# Building a minibinder around a tyrosine on an Mrr domain protein

A tyrosine sits on a helix of the target, with greasy side chains running along the helix beside it and a proline-bearing loop nearby. The target is a restriction endonuclease type IV Mrr domain-containing protein from Actinophytocola sp., and the binder was a 69-residue miniprotein. Every structure and binding outcome here came from computation, with no experimental measurement behind it.

Target sequence: MVNSRYLTNAVEDHVRDVLSDKYETVFTRQVLRLQPGGYHEFDAVSDNRRIVASIKTASGGRHPTGNVLNCIAELYFLSLVRASKRILVLTSAELQQLFARTMDGKVAHGIETVHIPLPTEVASRVAAVQLAASDEIQPVLDAAELRAVGGH

Starting binder: TIDEIIEYLSQYLSPEQLAEARKELEKSGMSPEHLKIFLIYVKAMVDVVGPESETVIRPFNMLMSMHKN

The two are predicted to dock like this:
């Protein structure tokens, strides 16, 4: 069973639903052109492309330095896209707190950082997958498990 | 400017690494405004990883990867 990849997709679907309710539009994963050139895939883009969000589902506990660097990289990518609203979504309270301390007094380019907590049943499954990945071999998991541990 | 980014990186990187970084920045075609933003984010990442040269080159490479396509 490839539950780490499916779990990540389920978490992202939940976040896109929350964003869709808040902004009253559909959000989908899309590749967008960046202003100086190049392309980046953003996890949640509104139908009219005016709202762009990146979703980080990683916890802050296993690889805190790497997870924070990935968050900073996504802020950089968001700074390069043309949009009316640009959002970094963090699903882990631990990662959000670590990221907030790291960025205190630094970047403020109109990019919102929001915490969208995981639903209880999803949080329980995420905790179980993270524990299993660190301590046991899961017979049905494949290379996609590494993705769930490090986020994108 | 590119010179400002190179001066910042000079405290961590070797002359050979600095020469390569300058070439990549020049090829990127970034405006002065985008270069200023780039430096802000490089500094933020360096605060996270610490001042070792191998560590500092990684944040630079992560952000430059966007401009190589």
């Amino acid at each position: 069973m490839v539950n780490s990849r499916y779990l990540t997709n389920a978490v992202e679907d939940h976040v896109r639903d929350v964003l869709s309710d808040k902004y009253e539009t559909v959000f989908t994963r899309q590749v967008l052109r960046l202003q100086p050139g190049g392309y980046h895939e953003f996890d949640a883009v509104s139908d009219n492309r005016r709202i762009v969000a990146s979703i980080k589902t990683a916890s802050g506990g296993r690889h805190p330095t790497g997870n924070v660097l990935n968050c900073i990289a996504e802020l950089y990518f968001l700074s390069l896209v043309r949009a009316s609203k640009r959002i970094l979504v963090l699903t882990s309270a631990e990662l959000q707190q670590l990221f907030a301390r790291t960025m205190d007094g630094k970047v403020a380019h109109g990019i919102e950082t929001v915490h969208i907590p995981l639903p209880t049943e999803v949080a329980s499954r995420v905790a179980a997958v993270q524990l299993a990945a660190s301590d046991e071999i899961q017979p049905v998991l494949d290379a996609a498990e590494l993705r769930a541990v490090g986020g994108h | 400017t590119i010179d400002e980014i190179i001066e910042y990186l000079s405290q961590y990187l070797s002359p050979e690494q600095l020469a390569e970084a300058r070439k990549e920045l020049e090829k990127s075609g970034m405006s002065p405004e985008h270069l200023k933003i780039f430096l802000i984010y490089v500094k933020a990442m360096v605060d996270v990883v610490g001042p070792e040269s191998e560590t500092v080159i990684r944040p630079f490479n992560m952000l430059m990867s966007m401009h190589k396509n």

That tyrosine is the target's Y76. In the starting model, the binder's third and fourth helices gathered I37, F38, Y41, L63 and H67 around it. The binder also covered the target's L69, I72 and A73 on the same helix and reached its loop at Q35 and P36.

Each variant was made from the best design so far, called the template, and compared with it. Substitutions always refer to the binder.

## The helical face around Y76

The first variant combined I37→V and I40→V. The binder's I37 rested on the target's Y76, while I40 only grazed V107 and H109. Upon these substitutions, the complex was predicted to form about as readily, and the template stayed. V37 still met Y76 and V40 lay against the target's V107, so both positions seemed able to spare a carbon.

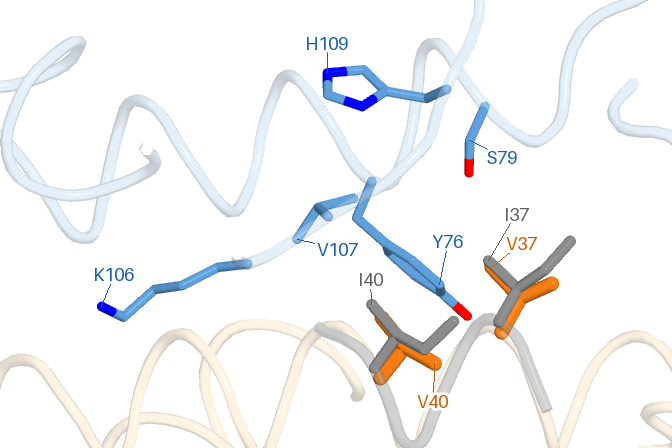
I37→V and I40→V near the target's Y76, V107 and H109, with old side chains in gray, new ones in orange and target residues in blue. In every panel, a dashed line is a polar contact in that particular model; only those that persist from model to model count as bonds in the text.

Next came V49→S and L63→G. The binder's V49 touched the target's L69, and L63 lay across A73 and Y76. For this variant, the predicted affinity declined. The model could not place the binder reliably, leaving no new contacts to read. Both substitutions removed hydrophobic surface, and glycine can also loosen a helix, so either could have been responsible.

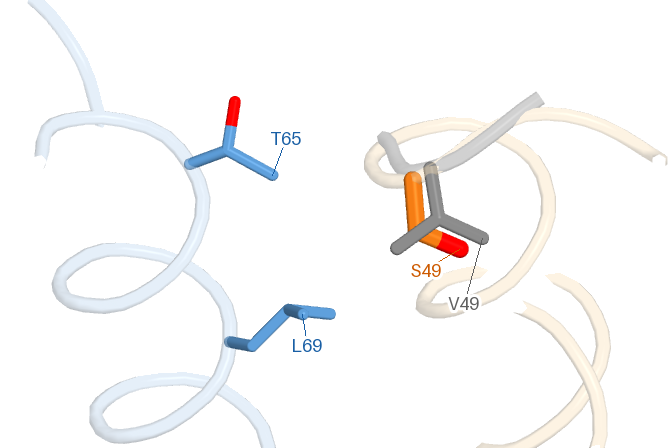
V49→S beside the target's T65 and L69.

T55→A and I57→F altered two residues of the fourth helix that had no lasting contact with the target. They left the binder's modelled hold about as it was. Neither new side chain engaged the target, which probably explains the indifference.

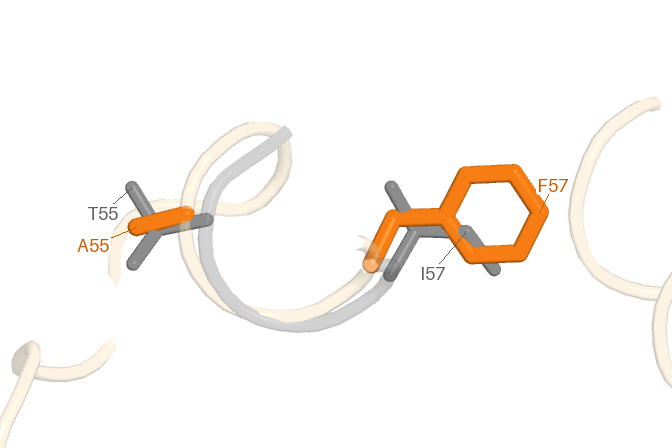
T55→A and I57→F, with no target residue close enough to draw.

Y41→R was paired with L63→V. The binder's Y41 spread over the target's I72, L75, Y76, V107 and H109, while L63 covered A73 and Y76. Introduced together, they gave a severely compromised predicted affinity. No dependable binding arrangement emerged. Putting a charge into a largely nonpolar hollow was a plausible cause, though the shorter valine may also have left a gap.

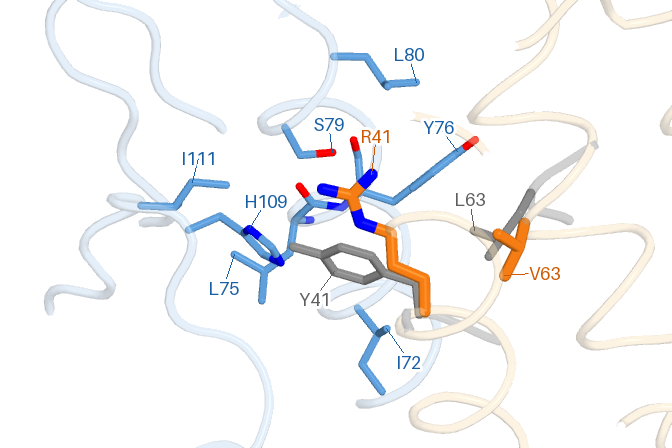
Y41→R and L63→V, laid onto the template's pose, near the target's I72, L75, Y76 and L80.

I37→V returned alongside M45→L. The binder's I37 leaned on the target's Y76, and M45 stretched across L69, I72 and A73. Modeling suggested that the binder lost affinity, and its placement became uncertain. Since V37 had been tolerated earlier, suspicion fell on L45, whose branched side chain may fit this surface less well than a flexible methionine.

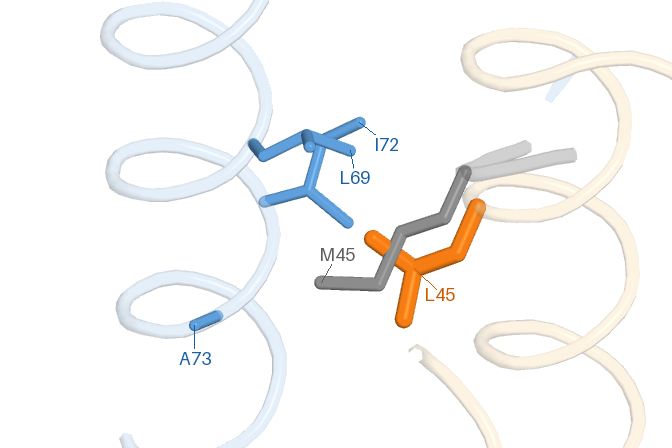
M45→L facing the target's L69, I72 and A73.

## The loop and strands beside the helix

H34→Y and Y41→F came together. The binder's H34 sat against the target's Q35 and P36, and Y41 occupied the hollow beside I72, L75 and Y76. The complex was predicted to form about as readily, so neither was kept. Y34 added a hydrogen bond to the target's Q35 and reached L80. F41 picked up S79 but gave up V107 and H109, and the binder's L63 lost A73. Gains and losses may have cancelled.

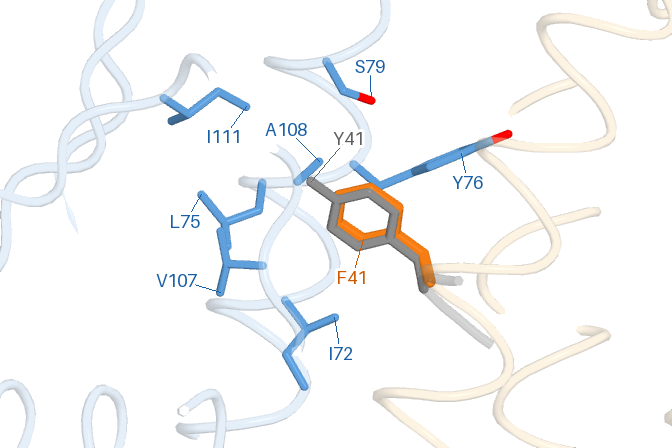
Y41→F among the target's I72, L75, Y76, S79 and V107.

M66→P and N69→Q changed the binder's tail end. M66 touched the target's L34, H40 and F77, while N69 just brushed G38. For this variant, the computed affinity improved, and it became the template. P66 kept L34 and F77 and formed a backbone-to-backbone hydrogen bond with the target's Y39. The binder's H67 also bonded to the backbone of the target's G37, although its contact with P36 and a couple of others lapsed. Q69 found no stable partner. Proline may have shaped the chain to meet the target's strand, but it was not tested alone.

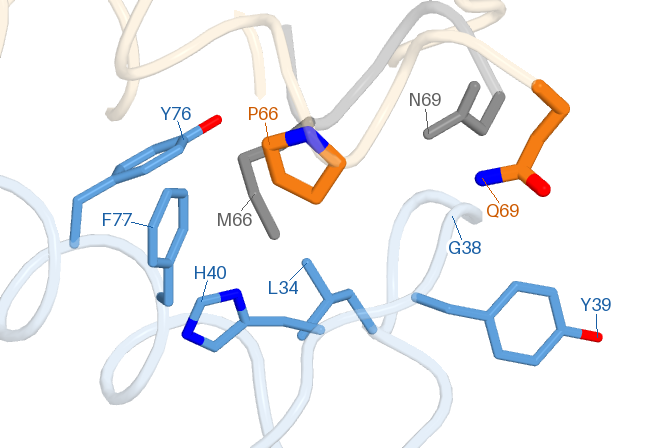
M66→P and N69→Q near the target's L34, G38, Y39 and F77.

## The two flanks of the site

V48→R and V49→S replaced neighboring valines. Both touched the target's L69, and V48 also met V68. The pair left the predicted hold much looser, and the model settled on no trustworthy pose. A charged group and a hydroxyl probably made poor covers for these aliphatic residues. Both variants containing S49 had lost ground, though each carried another substitution.

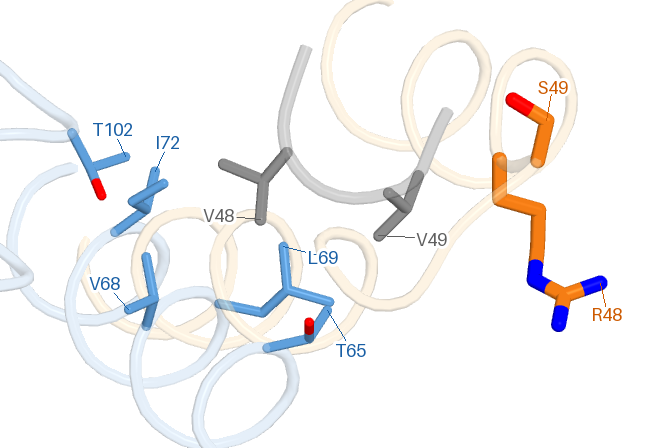
V48→R and V49→S, laid onto the template's pose, near the target's T65, V68 and L69.

M62→V was combined with Q69→H. The binder's M62 lay on the target's L69 and N70, while Q69 had no steady partner. Together they gave a roughly conserved predicted affinity, and the template was retained. V62 only skimmed the target's A73 and F77, H69 stayed free, and the bond from the binder's P66 to Y39 disappeared. The contacts did not explain why these losses cost so little.

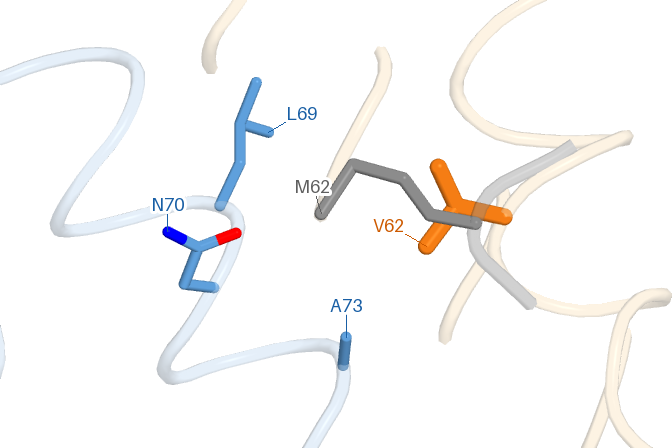
M62→V near the target's L69, N70 and A73.

H34→Y reappeared, now with T55→K. The binder's H34 still lay against the target's Q35 and P36, and T55 made no regular contact. Modeling suggested that the binder gained affinity, and both substitutions were carried forward. Y34 again hydrogen-bonded to Q35 and extended to the target's L80, while K55 stayed clear. The larger ring was the likelier contributor, although an indirect effect of lysine remained possible.

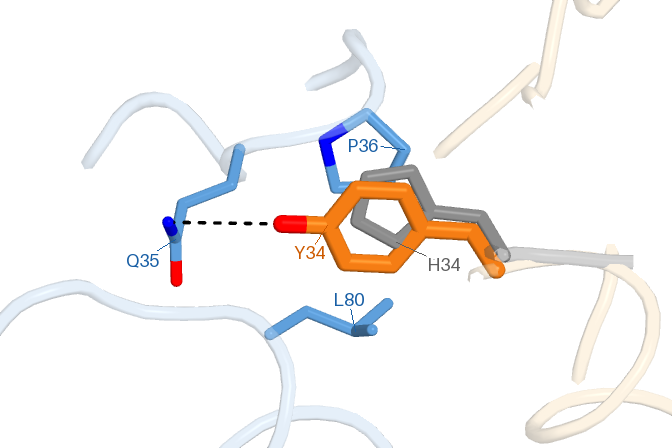
H34→Y beside the target's Q35, P36 and L80.

## The aromatic cluster and the P36 loop

M30→V was tried with Y41→F. The binder's M30 rested on the target's P36, and Y41 met I72, L75, Y76 and V107. Upon these substitutions, the modelled complex formed far less readily, with no reliable pose. F41 had been tolerated in an earlier variant, so the loss of methionine's reach toward P36 was the stronger suspect.

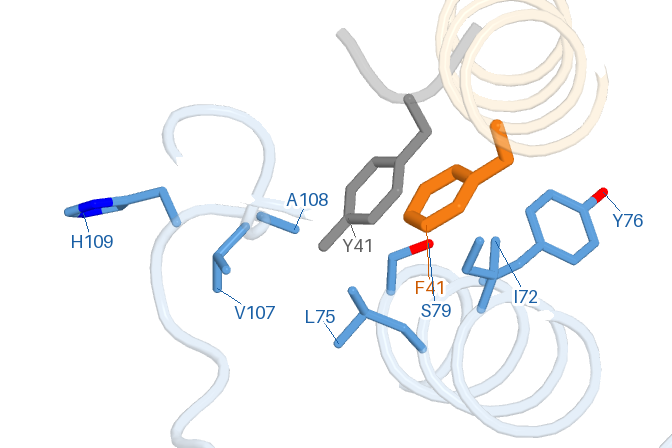
Y41→F near the target's I72, L75, Y76 and V107.

F38→M and P66→F followed. The binder's F38 pressed on the target's Y76, while P66 touched L34 and F77 and bonded to the Y39 backbone. For this variant, the predicted affinity declined sharply. M38 still met Y76, and F66 touched L34, Y76 and F77, but the backbone bonds to the target's Y39 and G37 vanished, as did contacts with V107. A bulky ring may have displaced the tail, or methionine may have been a poor substitute for an aromatic partner to Y76.

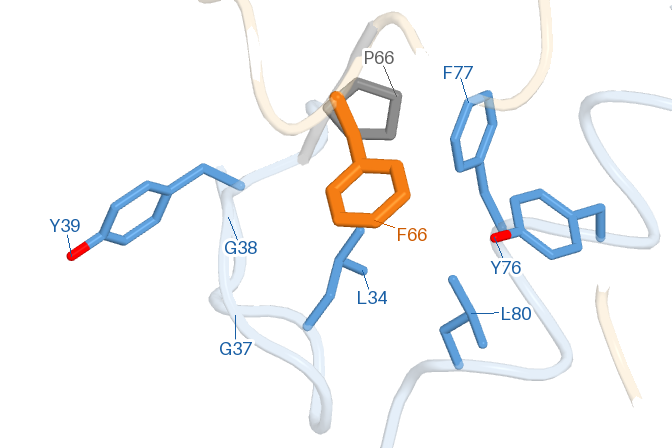
P66→F near the target's L34, G37, Y39, Y76 and F77.

Y34→L and F38→L exchanged two rings for leucines. The binder's Y34 had engaged the target's Q35, P36 and L80, and F38 had met Y76. The pair left the computed hold looser. The new leucine at 34 reached only P36, while L38 stayed on Y76. The binder's Y41 gained a hydrogen bond to the target's H109, but P66 lost its bond to Y39. The leucines probably covered this side of the site less fully than the rings had.

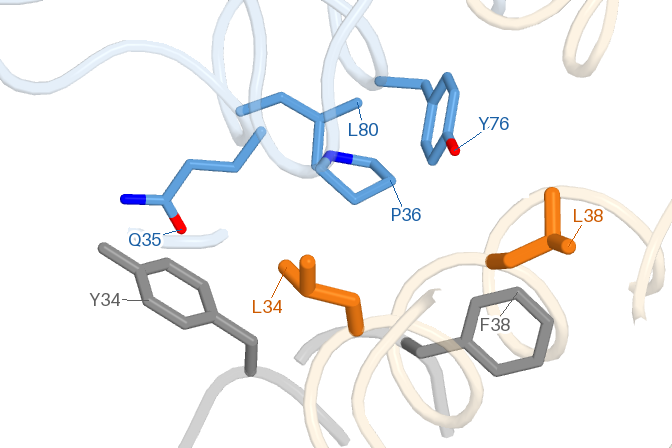
Y34→L and F38→L near the target's Q35, P36, Y76 and L80.

## The surface around I72 and L69

A44→V came with P59→V. The binder's A44 scarcely reached the target's I72 and K106, and P59 had no consistent contact. Introduced together, they gave an improved predicted affinity and became part of the template. V44 settled against the target's I72 and M103, and V59 against L69. The tail also gained contacts with G37 and G38. The added nonpolar packing apparently outweighed several losses, including the salt bridge from the binder's D47 to the target's K106. Replacing proline may also have steadied the fourth helix.

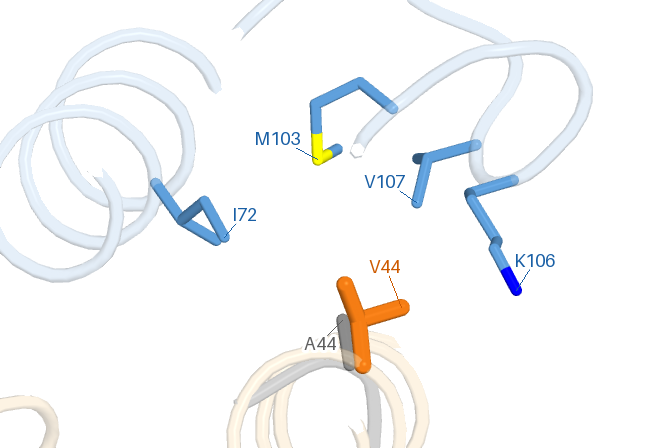
A44→V, with the old binder laid onto the new pose, near the target's I72, M103, K106 and V107.

T1→M was then combined with Y41→F. The binder's T1 made no sustained contact, while Y41 lay against the target's I72, L75, Y76 and V107. Modeling suggested that the binder gained affinity, and this variant took over as the template. F41 kept all four partners, the binder's I40 regained V107, and M1 stayed off the target. The contacts offered little explanation. F41 had now appeared in neutral, poorer and better variants, so dropping the hydroxyl was no general recipe.

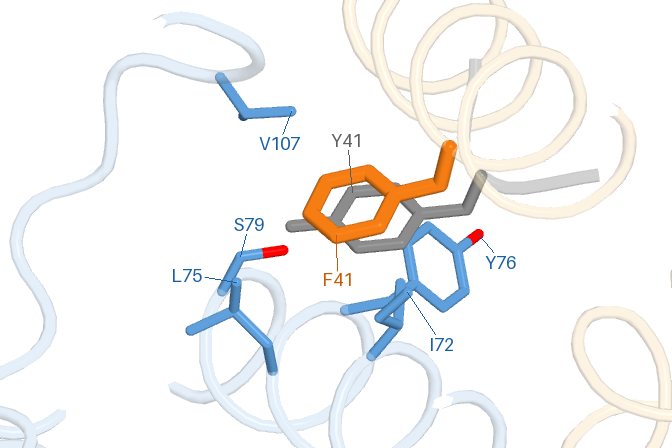
Y41→F against the target's I72, L75, Y76 and V107.

## The rim at Q35, M103 and Y39

S28→N was paired with Y34→Q. The binder's S28 lightly brushed the target's P36, and Y34 covered Q35, P36 and L80. Upon these substitutions, the complex was predicted to form much less readily. N28 remained marginal, and Q34 kept only P36. Contacts with the target's A73, G37 and G38 faded, and a restored salt bridge to K106 did not compensate. As with leucine, losing the ring at 34 was a likely cause.

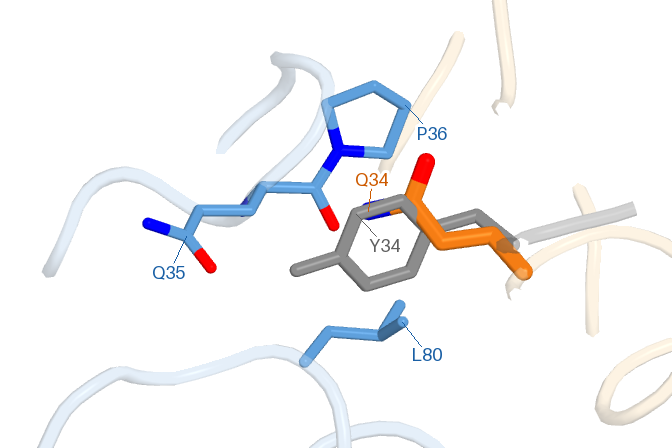
Y34→Q beside the target's Q35, P36 and L80.

V44→I was tested with P66→A. The binder's V44 touched the target's I72 and M103, while P66 met L34, G38 and F77 and bonded to Y39. For this variant, the predicted affinity held roughly steady, and the template stayed. I44 extended to the target's K106 and V107, though the binder's F41 lost V107 and M45 lost A73. A66 kept F77 and the Y39 backbone bond, and the binder's H67 formed hydrogen bonds to the target's G37 and Y76. The link to Y39 therefore did not require proline, and a compact residue seemed sufficient.

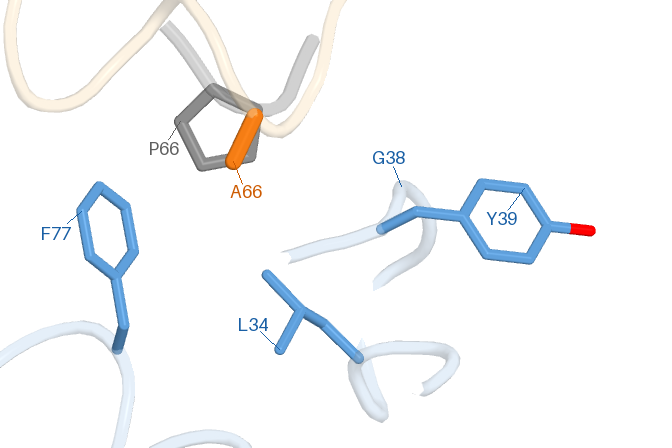
P66→A near the target's L34, G38, Y39 and F77.

## What this target wants

The best design carried T1→M, H34→Y, Y41→F, A44→V, T55→K, P59→V, M66→P and N69→Q. Its predicted binding was far better than the starting binder's, and its interface was modelled with confidence.

Final binder: MIDEIIEYLSQYLSPEQLAEARKELEKSGMSPEYLKIFLIFVKVMVDVVGPESEKVIRVFNMLMSPHKQ

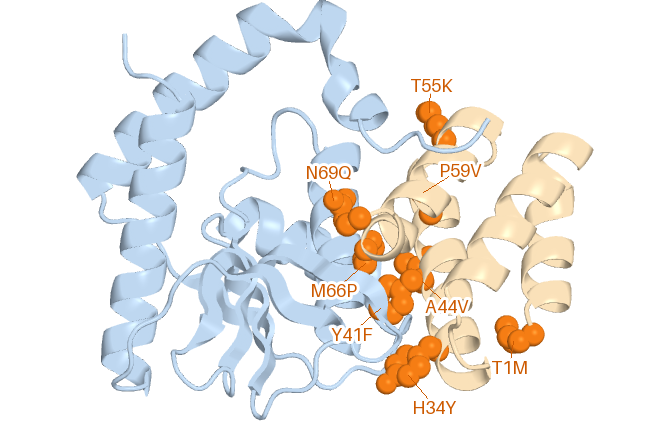
The final complex, with the target in pale blue, the binder in pale orange and side chains that differ from the start as orange spheres.

The predictions favored a mostly hydrophobic wrap around the target's Y76, built from the binder's I37, F38, L63 and an aromatic ring at 41, either tyrosine or phenylalanine. Along the target's L69, I72 and M103, they favored valine or isoleucine at binder position 44, methionine at 45 and valines at 48, 49 and 59. At the target's Q35 and P36, they favored the binder's M30 and a tyrosine at 34 that also reached L80. At binder position 66, proline or alanine allowed backbone bonding to the target's Y39.

Predicted affinity fell in variants that put charged or polar side chains at binder positions 41, 48 or 49, shrank 30 or 63, swapped methionine for leucine at 45, removed the rings at 34 or 38, or placed a bulky ring at 66. The salt bridge to the target's K106 appeared dispensable. Because substitutions always came in pairs, each of these single-position preferences remains an inference.